Substitutions in a minibinder against a Blastocatellia MFS transporter

The target was a protein annotated as an MFS transporter, from unclassified Blastocatellia.

Target sequence: MKSEFKFHDVLRVRFADTDLQGIVFNGNYLTYYDNAWTEYFRAMGLTYGFLLESGVDTVLARTSIEFKSVARFDDLLEVYARISSMGRTSLIFDFEIYPKDEDRLISKAISVYVCVDPKTLGKIEVPEWLRGQISEFEEREFRN

Starting binder sequence: GIEILDLDVDTFGPLTFVDVRFRSVSFDVTITVDIDGDPDGDTVTVTVTVTDDFDGDDDPDDPDDPYEFSQSFVFYNEPFDD

A model of the two together, with the target as the first chain:
Amino acid sequence: MKSEFKFHDVLRVRFADTDLQGIVFNGNYLTYYDNAWTEYFRAMGLTYGFLLESGVDTVLARTSIEFKSVARFDDLLEVYARISSMGRTSLIFDFEIYPKDEDRLISKAISVYVCVDPKTLGKIEVPEWLRGQISEFEEREFRN
Amino acid sequence: GIEILDLDVDTFGPLTFVDVRFRSVSFDVTITVDIDGDPDGDTVTVTVTVTDDFDGDDDPDDPDDPYEFSQSFVFYNEPFDD
């Protein structure tokens, strides 16, 4: 539900996102989620470049995607994103997509990301500084 | 229901690439993809589950014909640690 999220990104559906009928290709929802991931950290002041320079990147380890209704060319979409859980090496993201000013769910996802060293792709623990920033941004304490 | 049309799995280093195509009579579906690395066997198991979540509340804009879904993922091979 939208009320559980502190952050959303806004995007407009482009022709390049759609089939000949103007319906968003279902594979492009992954692109919308990736963009929301990027903007989520940017809202904390963490650019992707800064994350990499700080020795942390993430890679998907599990995902569950629900498709509920379509989005069309020129729709203005709100892509809600939050971290709902942090493990020792993992971040669990929740995503939900709605048309602007509507409660109609377009799609939602729950994705598990593993923290890795950007240079080696070796699994690493979620850095303590990053845990602190996420906890502050989400205004909550996470279980270990 | 659901018909899996194609499933391609390929590994490279610590990463697994998954391409799945499926067809559904309903647009309201959930796809779950899970990677399970077996430390004893050096194998990677990819589990793809697709369920029909249809509840009778169709979007009036949905196509009449069966829906085709195409998804491409890159996953990390090792189990995450919670």

All structures and outcomes here were computed, with no binding measurements behind them.

The first mutant was Thr45Ser + Gln71Phe. Binder Thr45 had no consistent target contact, while Gln71, on strand 5, hydrogen-bonded to target Asn26. The prediction was that with these substitutions the binder would bind far better. Phe71 lay against target Asn26, Gly27, Leu30 and Phe67, and Ser45 stayed uninvolved. Covering that largely nonpolar patch probably drove the gain, although neither substitution was tested alone. This became the baseline.

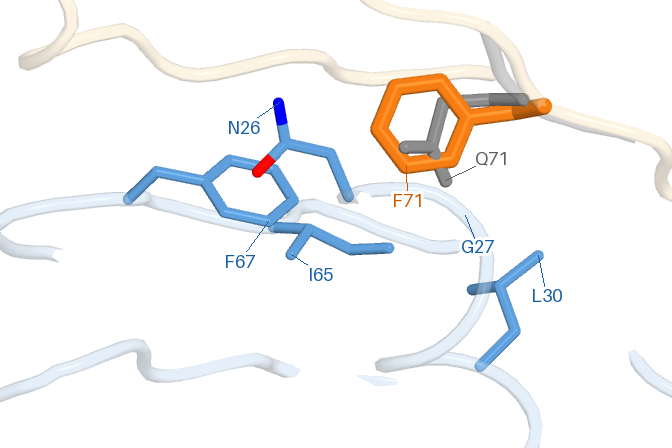
Gln71Phe near target Asn26, Gly27, Leu30 and Phe67, with the old side chain gray, the new one orange and target residues blue. Dashes in these pictures mark polar contacts in a single prediction; the text goes by what most predictions agree on, which may be fewer bonds.

Leu15Pro + Asp28Ala replaced a strand 2 leucine touching target Val59 and Leu121, and a loop aspartate salt-bridged to target Lys68. What this produced was far weaker predicted binding, so the baseline stood. The binder could not be placed reliably. Proline may have disrupted the strand, since it lacks a backbone NH.

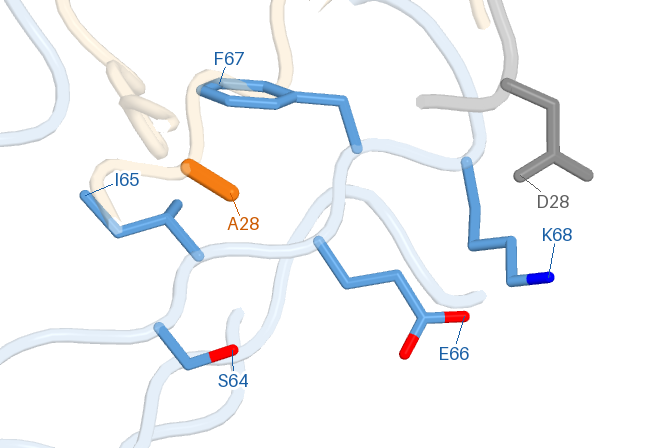
Asp28Ala, overlaid on the baseline pose, near target Glu66, Phe67 and Lys68.

In Ser70Gly + Asp81Thr, the serine had only grazed target Gly27, whereas the aspartate had hydrogen-bonded to target Arg88, Thr89 and Ser90. This mutant was modelled as binding less readily and was dropped. Gly70 gained a backbone hydrogen bond to target Gly27, but Thr81 let go of the target. Either that loss or a floppier strand could have been responsible.

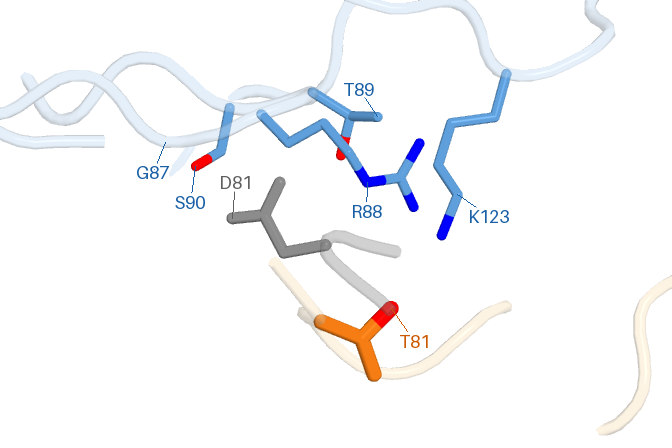
Asp81Thr beside target Arg88, Thr89 and Ser90.

Phe27Ile + Asp81Asn changed the same aspartate, along with a loop phenylalanine resting on target residues Phe67 through Val70. The computed verdict was roughly neutral for binding, and the baseline stayed. Ile27 covered the same stretch, suggesting that a ring was unnecessary. Asn81 made only a hydrogen bond from its backbone to target Arg88, so the aspartate's network did not look essential.

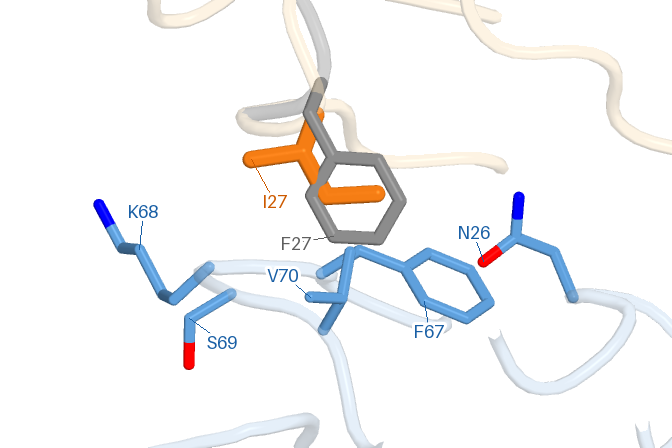
Phe27Ile against target Phe67, Lys68, Ser69 and Val70.

Next came Val33Asn + Asp82Glu. Binder Val33, on strand 3, paired backbones with target Thr63, and Asp82 formed salt bridges with target Arg88 and Lys123. Together the substitutions gave a reduced predicted affinity and were not kept. Asn33 preserved the pairing, while Glu82 switched to target Arg62. The cost may have come from that switch or from asparagine's poorer fit to strands.

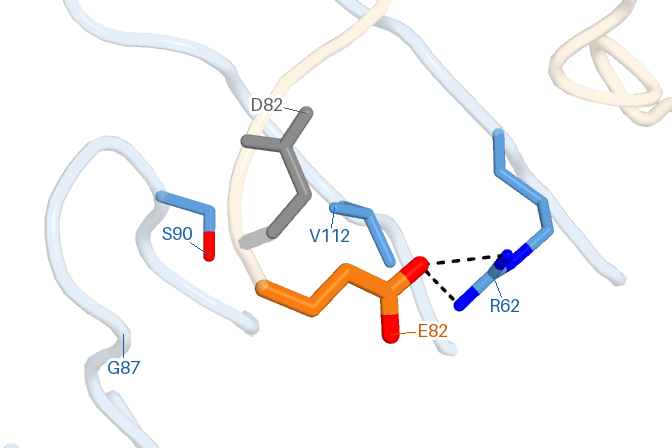
Asp82Glu near target Arg62, Gly87 and Ser90, with the old binder overlaid on the new pose.

Phe71Lys + Phe80Asn exchanged the ring over target Leu30 and Phe67, and another touching target Ala61, Ser90, Val112 and Val114. With both made, the binder was expected to bind far worse, and the pair was discarded. No dependable bound arrangement emerged. Polar side chains plausibly suited these greasy surfaces poorly.

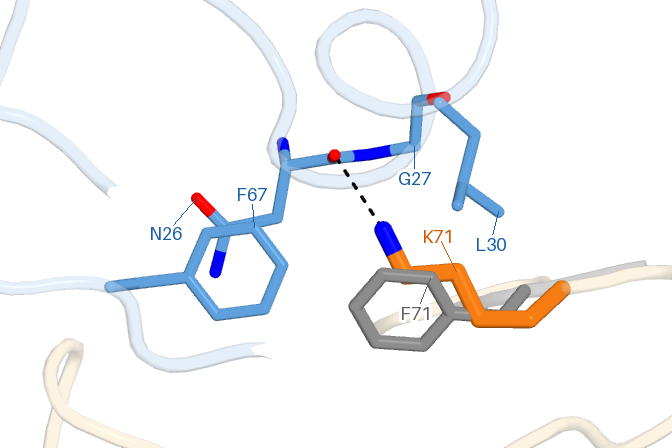
Phe71Lys with target Asn26, Gly27, Leu30 and Phe67.

Ile31Lys + Phe71Met altered the ring over target Leu30 again, plus a strand 3 residue whose backbone paired with target Ile65. The result was much weaker modelled binding, leaving the baseline unchanged. Met71 still reached target Leu30 and Phe67, but Lys31 lost its pairing and the binder moved, with its Thr47 now pairing with target Thr63 and Ile65. A charge at position 31 may have disfavored the original alignment.

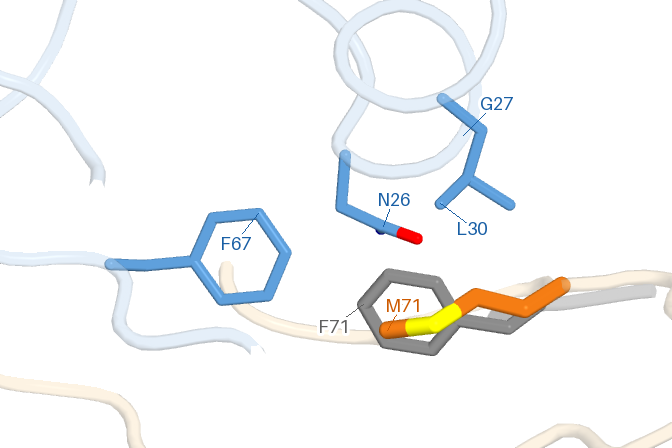
Phe71Met beside target Asn26, Gly27, Leu30 and Phe67.

Before Leu15Met + Pro79Glu, the leucine contacted target Val59 and Leu121, and the proline's backbone hydrogen-bonded to target Lys123. The mutant was predicted to bind far less readily and was set aside. Both new residues retained those interactions, and binder Phe80 merely lost touch with target Ser90. The contacts did not explain so large a drop.

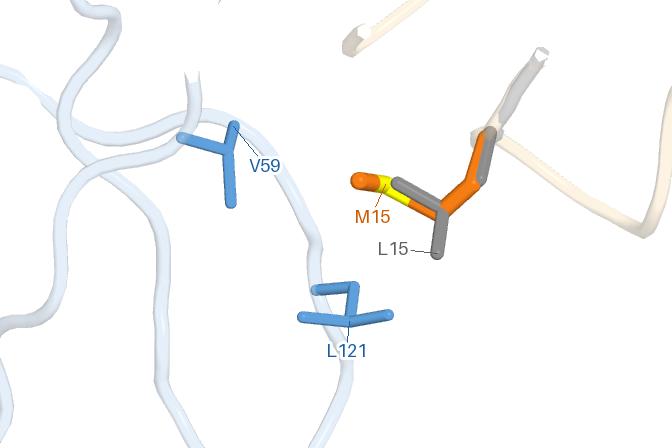
Leu15Met next to target Val59 and Leu121.

Val74Ile + Asp82Ile involved a valine that brushed target Val59 and Leu60, and the terminal aspartate bridging target Arg88 and Lys123. It was computed to be strongly destabilizing for binding and was not adopted. Its position on the target was too uncertain to read contacts from. Removing an acidic side chain from beside two basic ones was a plausible cause.

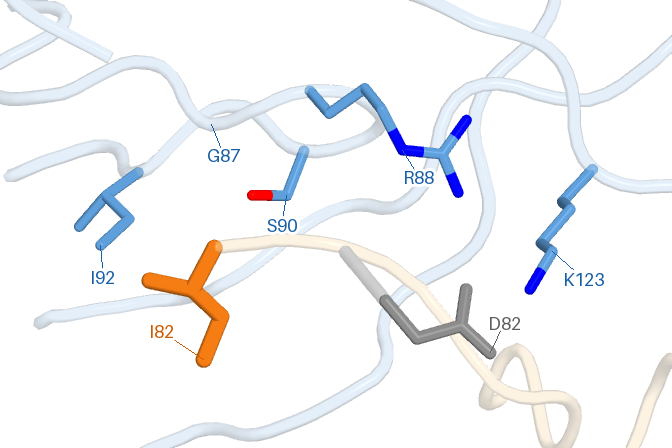
Asp82Ile, superimposed on the baseline pose, near target Arg88, Ser90 and Lys123.

Leu15Thr + Phe27Gly changed the binder's contacts with target Val59 and Leu121 and with target Phe67 through Val70. These substitutions left predicted affinity badly compromised, so neither was retained. Thr15 made no lasting contact, and Gly27 scarcely reached target Phe67. Both were probably too small to replace the lost nonpolar surface.

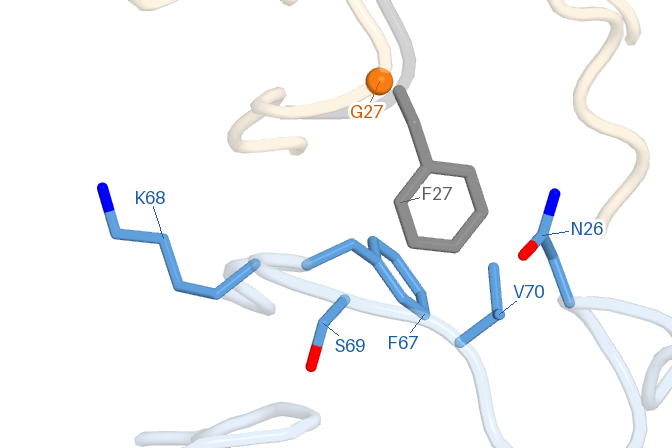
Phe27Gly alongside target Phe67 through Val70.

Pro14Ile + Phe27Tyr replaced a loop proline lying on target Leu121 and the ring beside target Phe67 through Val70. With this pair, the binder was predicted to bind far worse, and the baseline held. There was no trustworthy complex to inspect. Losing the proline's loop constraint or adding the tyrosine hydroxyl could each have hurt.

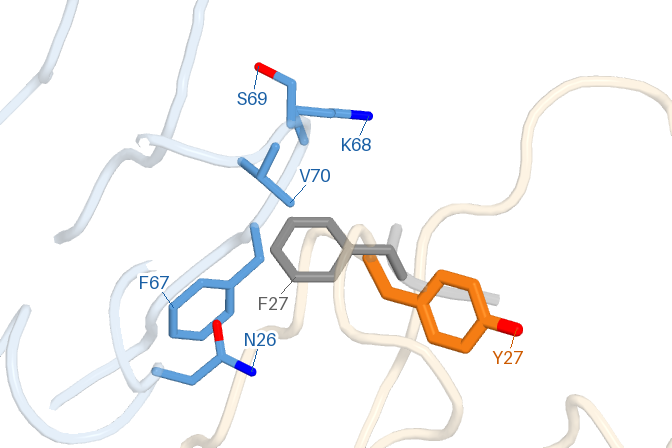
Phe27Tyr, placed on the baseline pose, near target Asn26 and Phe67 through Val70.

In Thr32Asp + Val74Pro, the threonine had touched and hydrogen-bonded to target Ser64, while the valine had skimmed target Val59 and Leu60. The pair produced weaker computed binding and was dropped. Asp32 maintained the Ser64 interactions, but binder Phe71 came away from target Asn26 and Gly27. Proline may have distorted strand 5, which carried both positions 71 and 74.

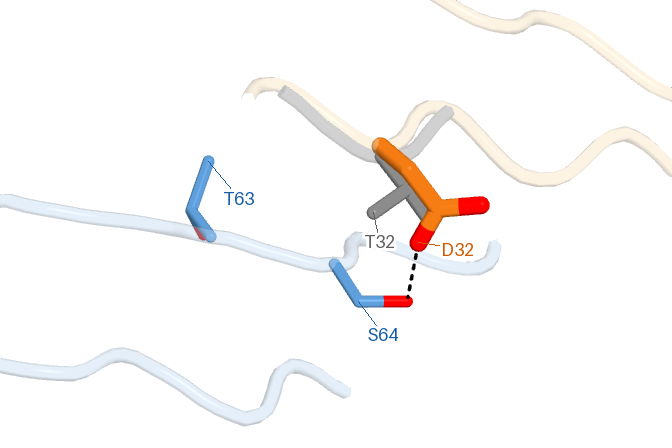
Thr32Asp opposite target Thr63 and Ser64.

Asp34Trp + Phe75Met replaced a salt-bridge partner of target Arg62 and a ring lying along target Leu60 through Thr63. The binder was now expected to bind much less readily, and the mutant went no further. Its docking was unresolved, so lost charge pairing, tryptophan's bulk and the missing phenyl ring all remained candidate causes.

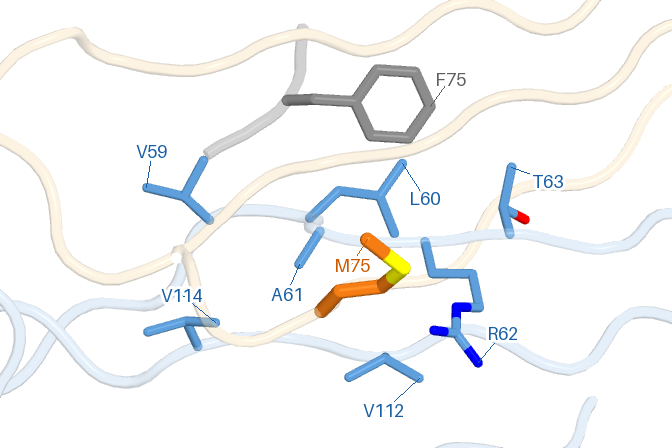
Phe75Met, overlaid on the baseline pose, along target Val59 through Thr63.

Ile35Val + Pro79Asp changed a residue in marginal contact with target Ala61 and the proline whose backbone bonded to target Lys123. The predicted effect on binding was about neutral, and the baseline was kept. Val35 stayed peripheral and Asp79 had no stable contact. Binder Phe80 lost much of its packing, while binder Asp61 gained a salt bridge to target Arg72, perhaps in compensation.

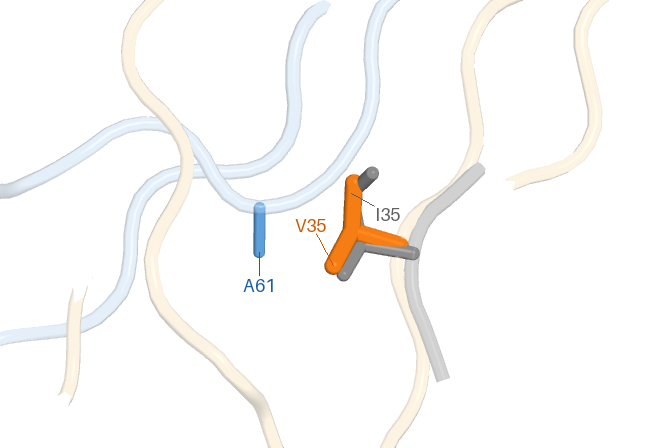
Ile35Val near target Ala61.

Phe27His + Ile31Phe revisited the ring on target Phe67 through Val70 and the backbone partner of target Ile65. Introduced together, they left modelled affinity about the same and were not carried forward. His27 touched target Phe67, Ser69 and Val70 and hydrogen-bonded to target Asn26. Phe31 kept the pairing, suggesting that this position could accept a larger hydrophobic residue.

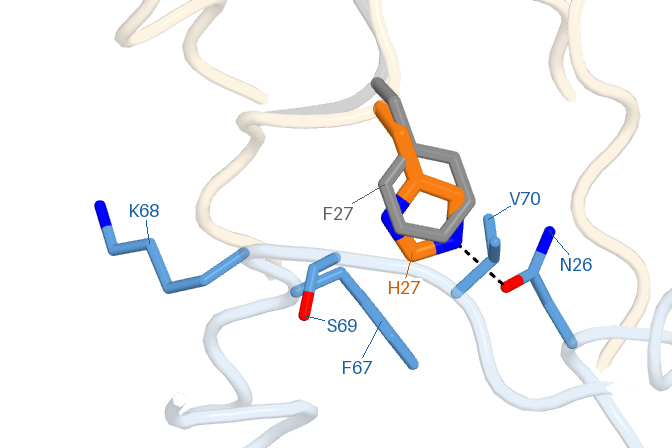
Phe27His among target Asn26, Phe67, Ser69 and Val70.

Ile31Arg + Val74Ala also changed the partner of target Ile65, together with the valine at the fringe of target Val59 and Leu60. The calculation indicated that this binder would bind far worse, so it was rejected. Ala74 stayed marginal, but Arg31 lost the pairing, the binder shifted, and its Phe27 left target Phe67, Lys68 and Ser69. As with lysine, charge at position 31 was the likelier cause.

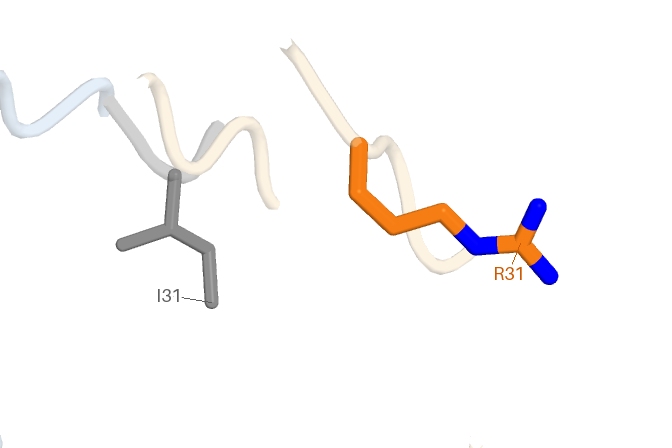
Ile31Arg, with the old binder overlaid on the new pose and no target residue near enough to draw.

For Ser70Asp + Phe75Thr, the original contacts were a glancing one with target Gly27 and a broad one along target Leu60 through Thr63. What followed was weaker predicted binding, with no change of baseline. Asp70 remained peripheral and Thr75 reached only target Leu60, while binder Phe73 lost contact with target Ile65. Threonine was probably too short to cover the surface under the ring.

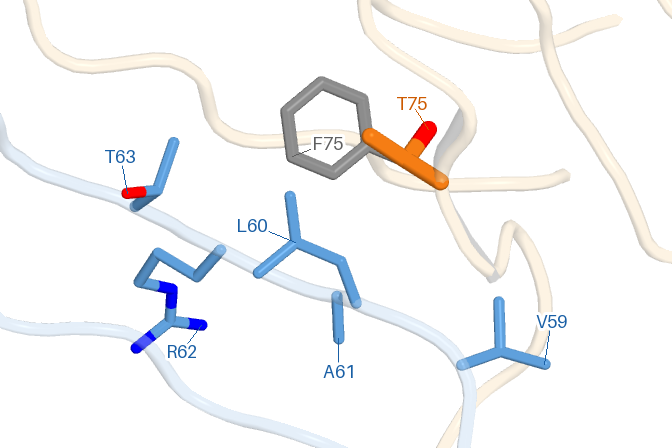
Phe75Thr beside target Val59 through Thr63.

Phe27Ile + Asp28Gly changed adjacent loop residues, one resting on target Phe67 through Val70, the other salt-bridged to target Lys68 but close to the like-charged Glu66. This mutant was predicted to bind more readily and became the baseline. Ile27 kept the contacts, Gly28 grazed target Phe67, and binder Tyr67 now reached target Val70. Since Phe27Ile had appeared in a neutral pair, glycine may have helped by relaxing the loop or removing a repulsion, although binder Asp53 now sat near target Glu66.

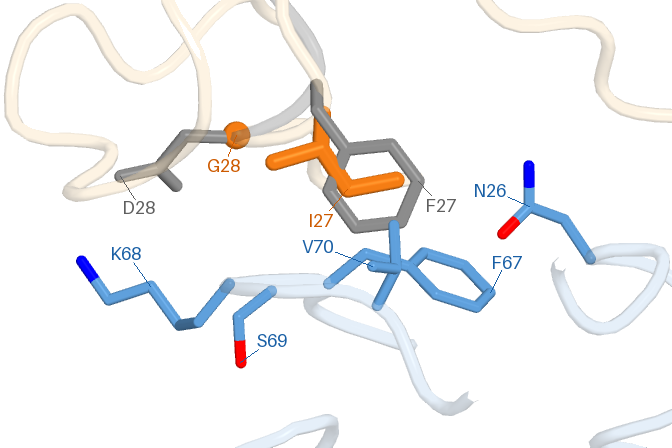
Phe27Ile + Asp28Gly with target Asn26 and Phe67 through Val70.

On that baseline, Ile31Asp + Tyr76Trp replaced the partner of target Ile65 and a tyrosine that touched target Val59, Val114, Val116 and Lys123 and paired backbones with target Leu60. The substitutions gave a sharply reduced computed affinity and were discarded. Trp76 retained those contacts and added target Ala61, but strand 3 slipped, pairing Asp31 with target Phe67 and Val33 with target Ile65. This again pointed to charge at position 31.

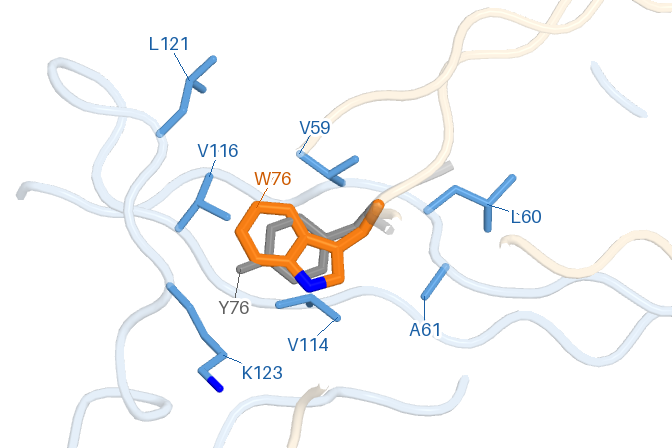
Tyr76Trp among target Val59, Leu60, Val114, Val116 and Lys123.

The best design overall carried Phe27Ile + Asp28Gly + Thr45Ser + Gln71Phe. It had a confidently modelled interface and was predicted to bind far better than the starting binder.

Final binder sequence: GIEILDLDVDTFGPLTFVDVRFRSVSIGVTITVDIDGDPDGDTVSVTVTVTDDFDGDDDPDDPDDPYEFSFSFVFYNEPFDD

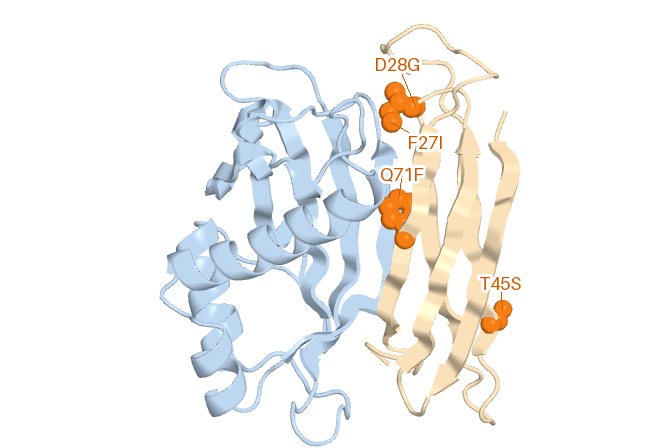
The final complex, with the target pale blue, the binder pale orange and side chains that differ from the start shown as orange spheres.

For this target, the predictions favored a binder that extended the target's sheet, with binder Val29, Ile31 and Val33 pairing backbones with target Phe67, Ile65 and Thr63. Position 31 seemed to need a hydrophobic side chain even though its contact was through the backbone. Isoleucine and phenylalanine held the alignment, whereas every mutant with a charge there shifted.

Beside that pairing, they favored aromatic residues along binder strand 5: Phe69, Phe71 and Phe73 around target Asn26, Leu30, Ile65 and Phe67, then Phe75 along target Leu60 through Thr63, and Tyr76 against target Val59, Val114 and Val116. At one edge, binder Ile27 followed by glycine did best. At the other, the favored binder kept Pro14 and Leu15 on target Leu121, and acidic Asp34 and Asp82 facing target Arg62, Arg88 and Lys123.

Because substitutions came in pairs, these assignments remained inferences. Within that limit, the predictions argued against charge at binder position 31, proline within strands, polar replacements for Phe71 or Phe75, stripping the side chain from position 27, and replacing Leu15 or Asp82.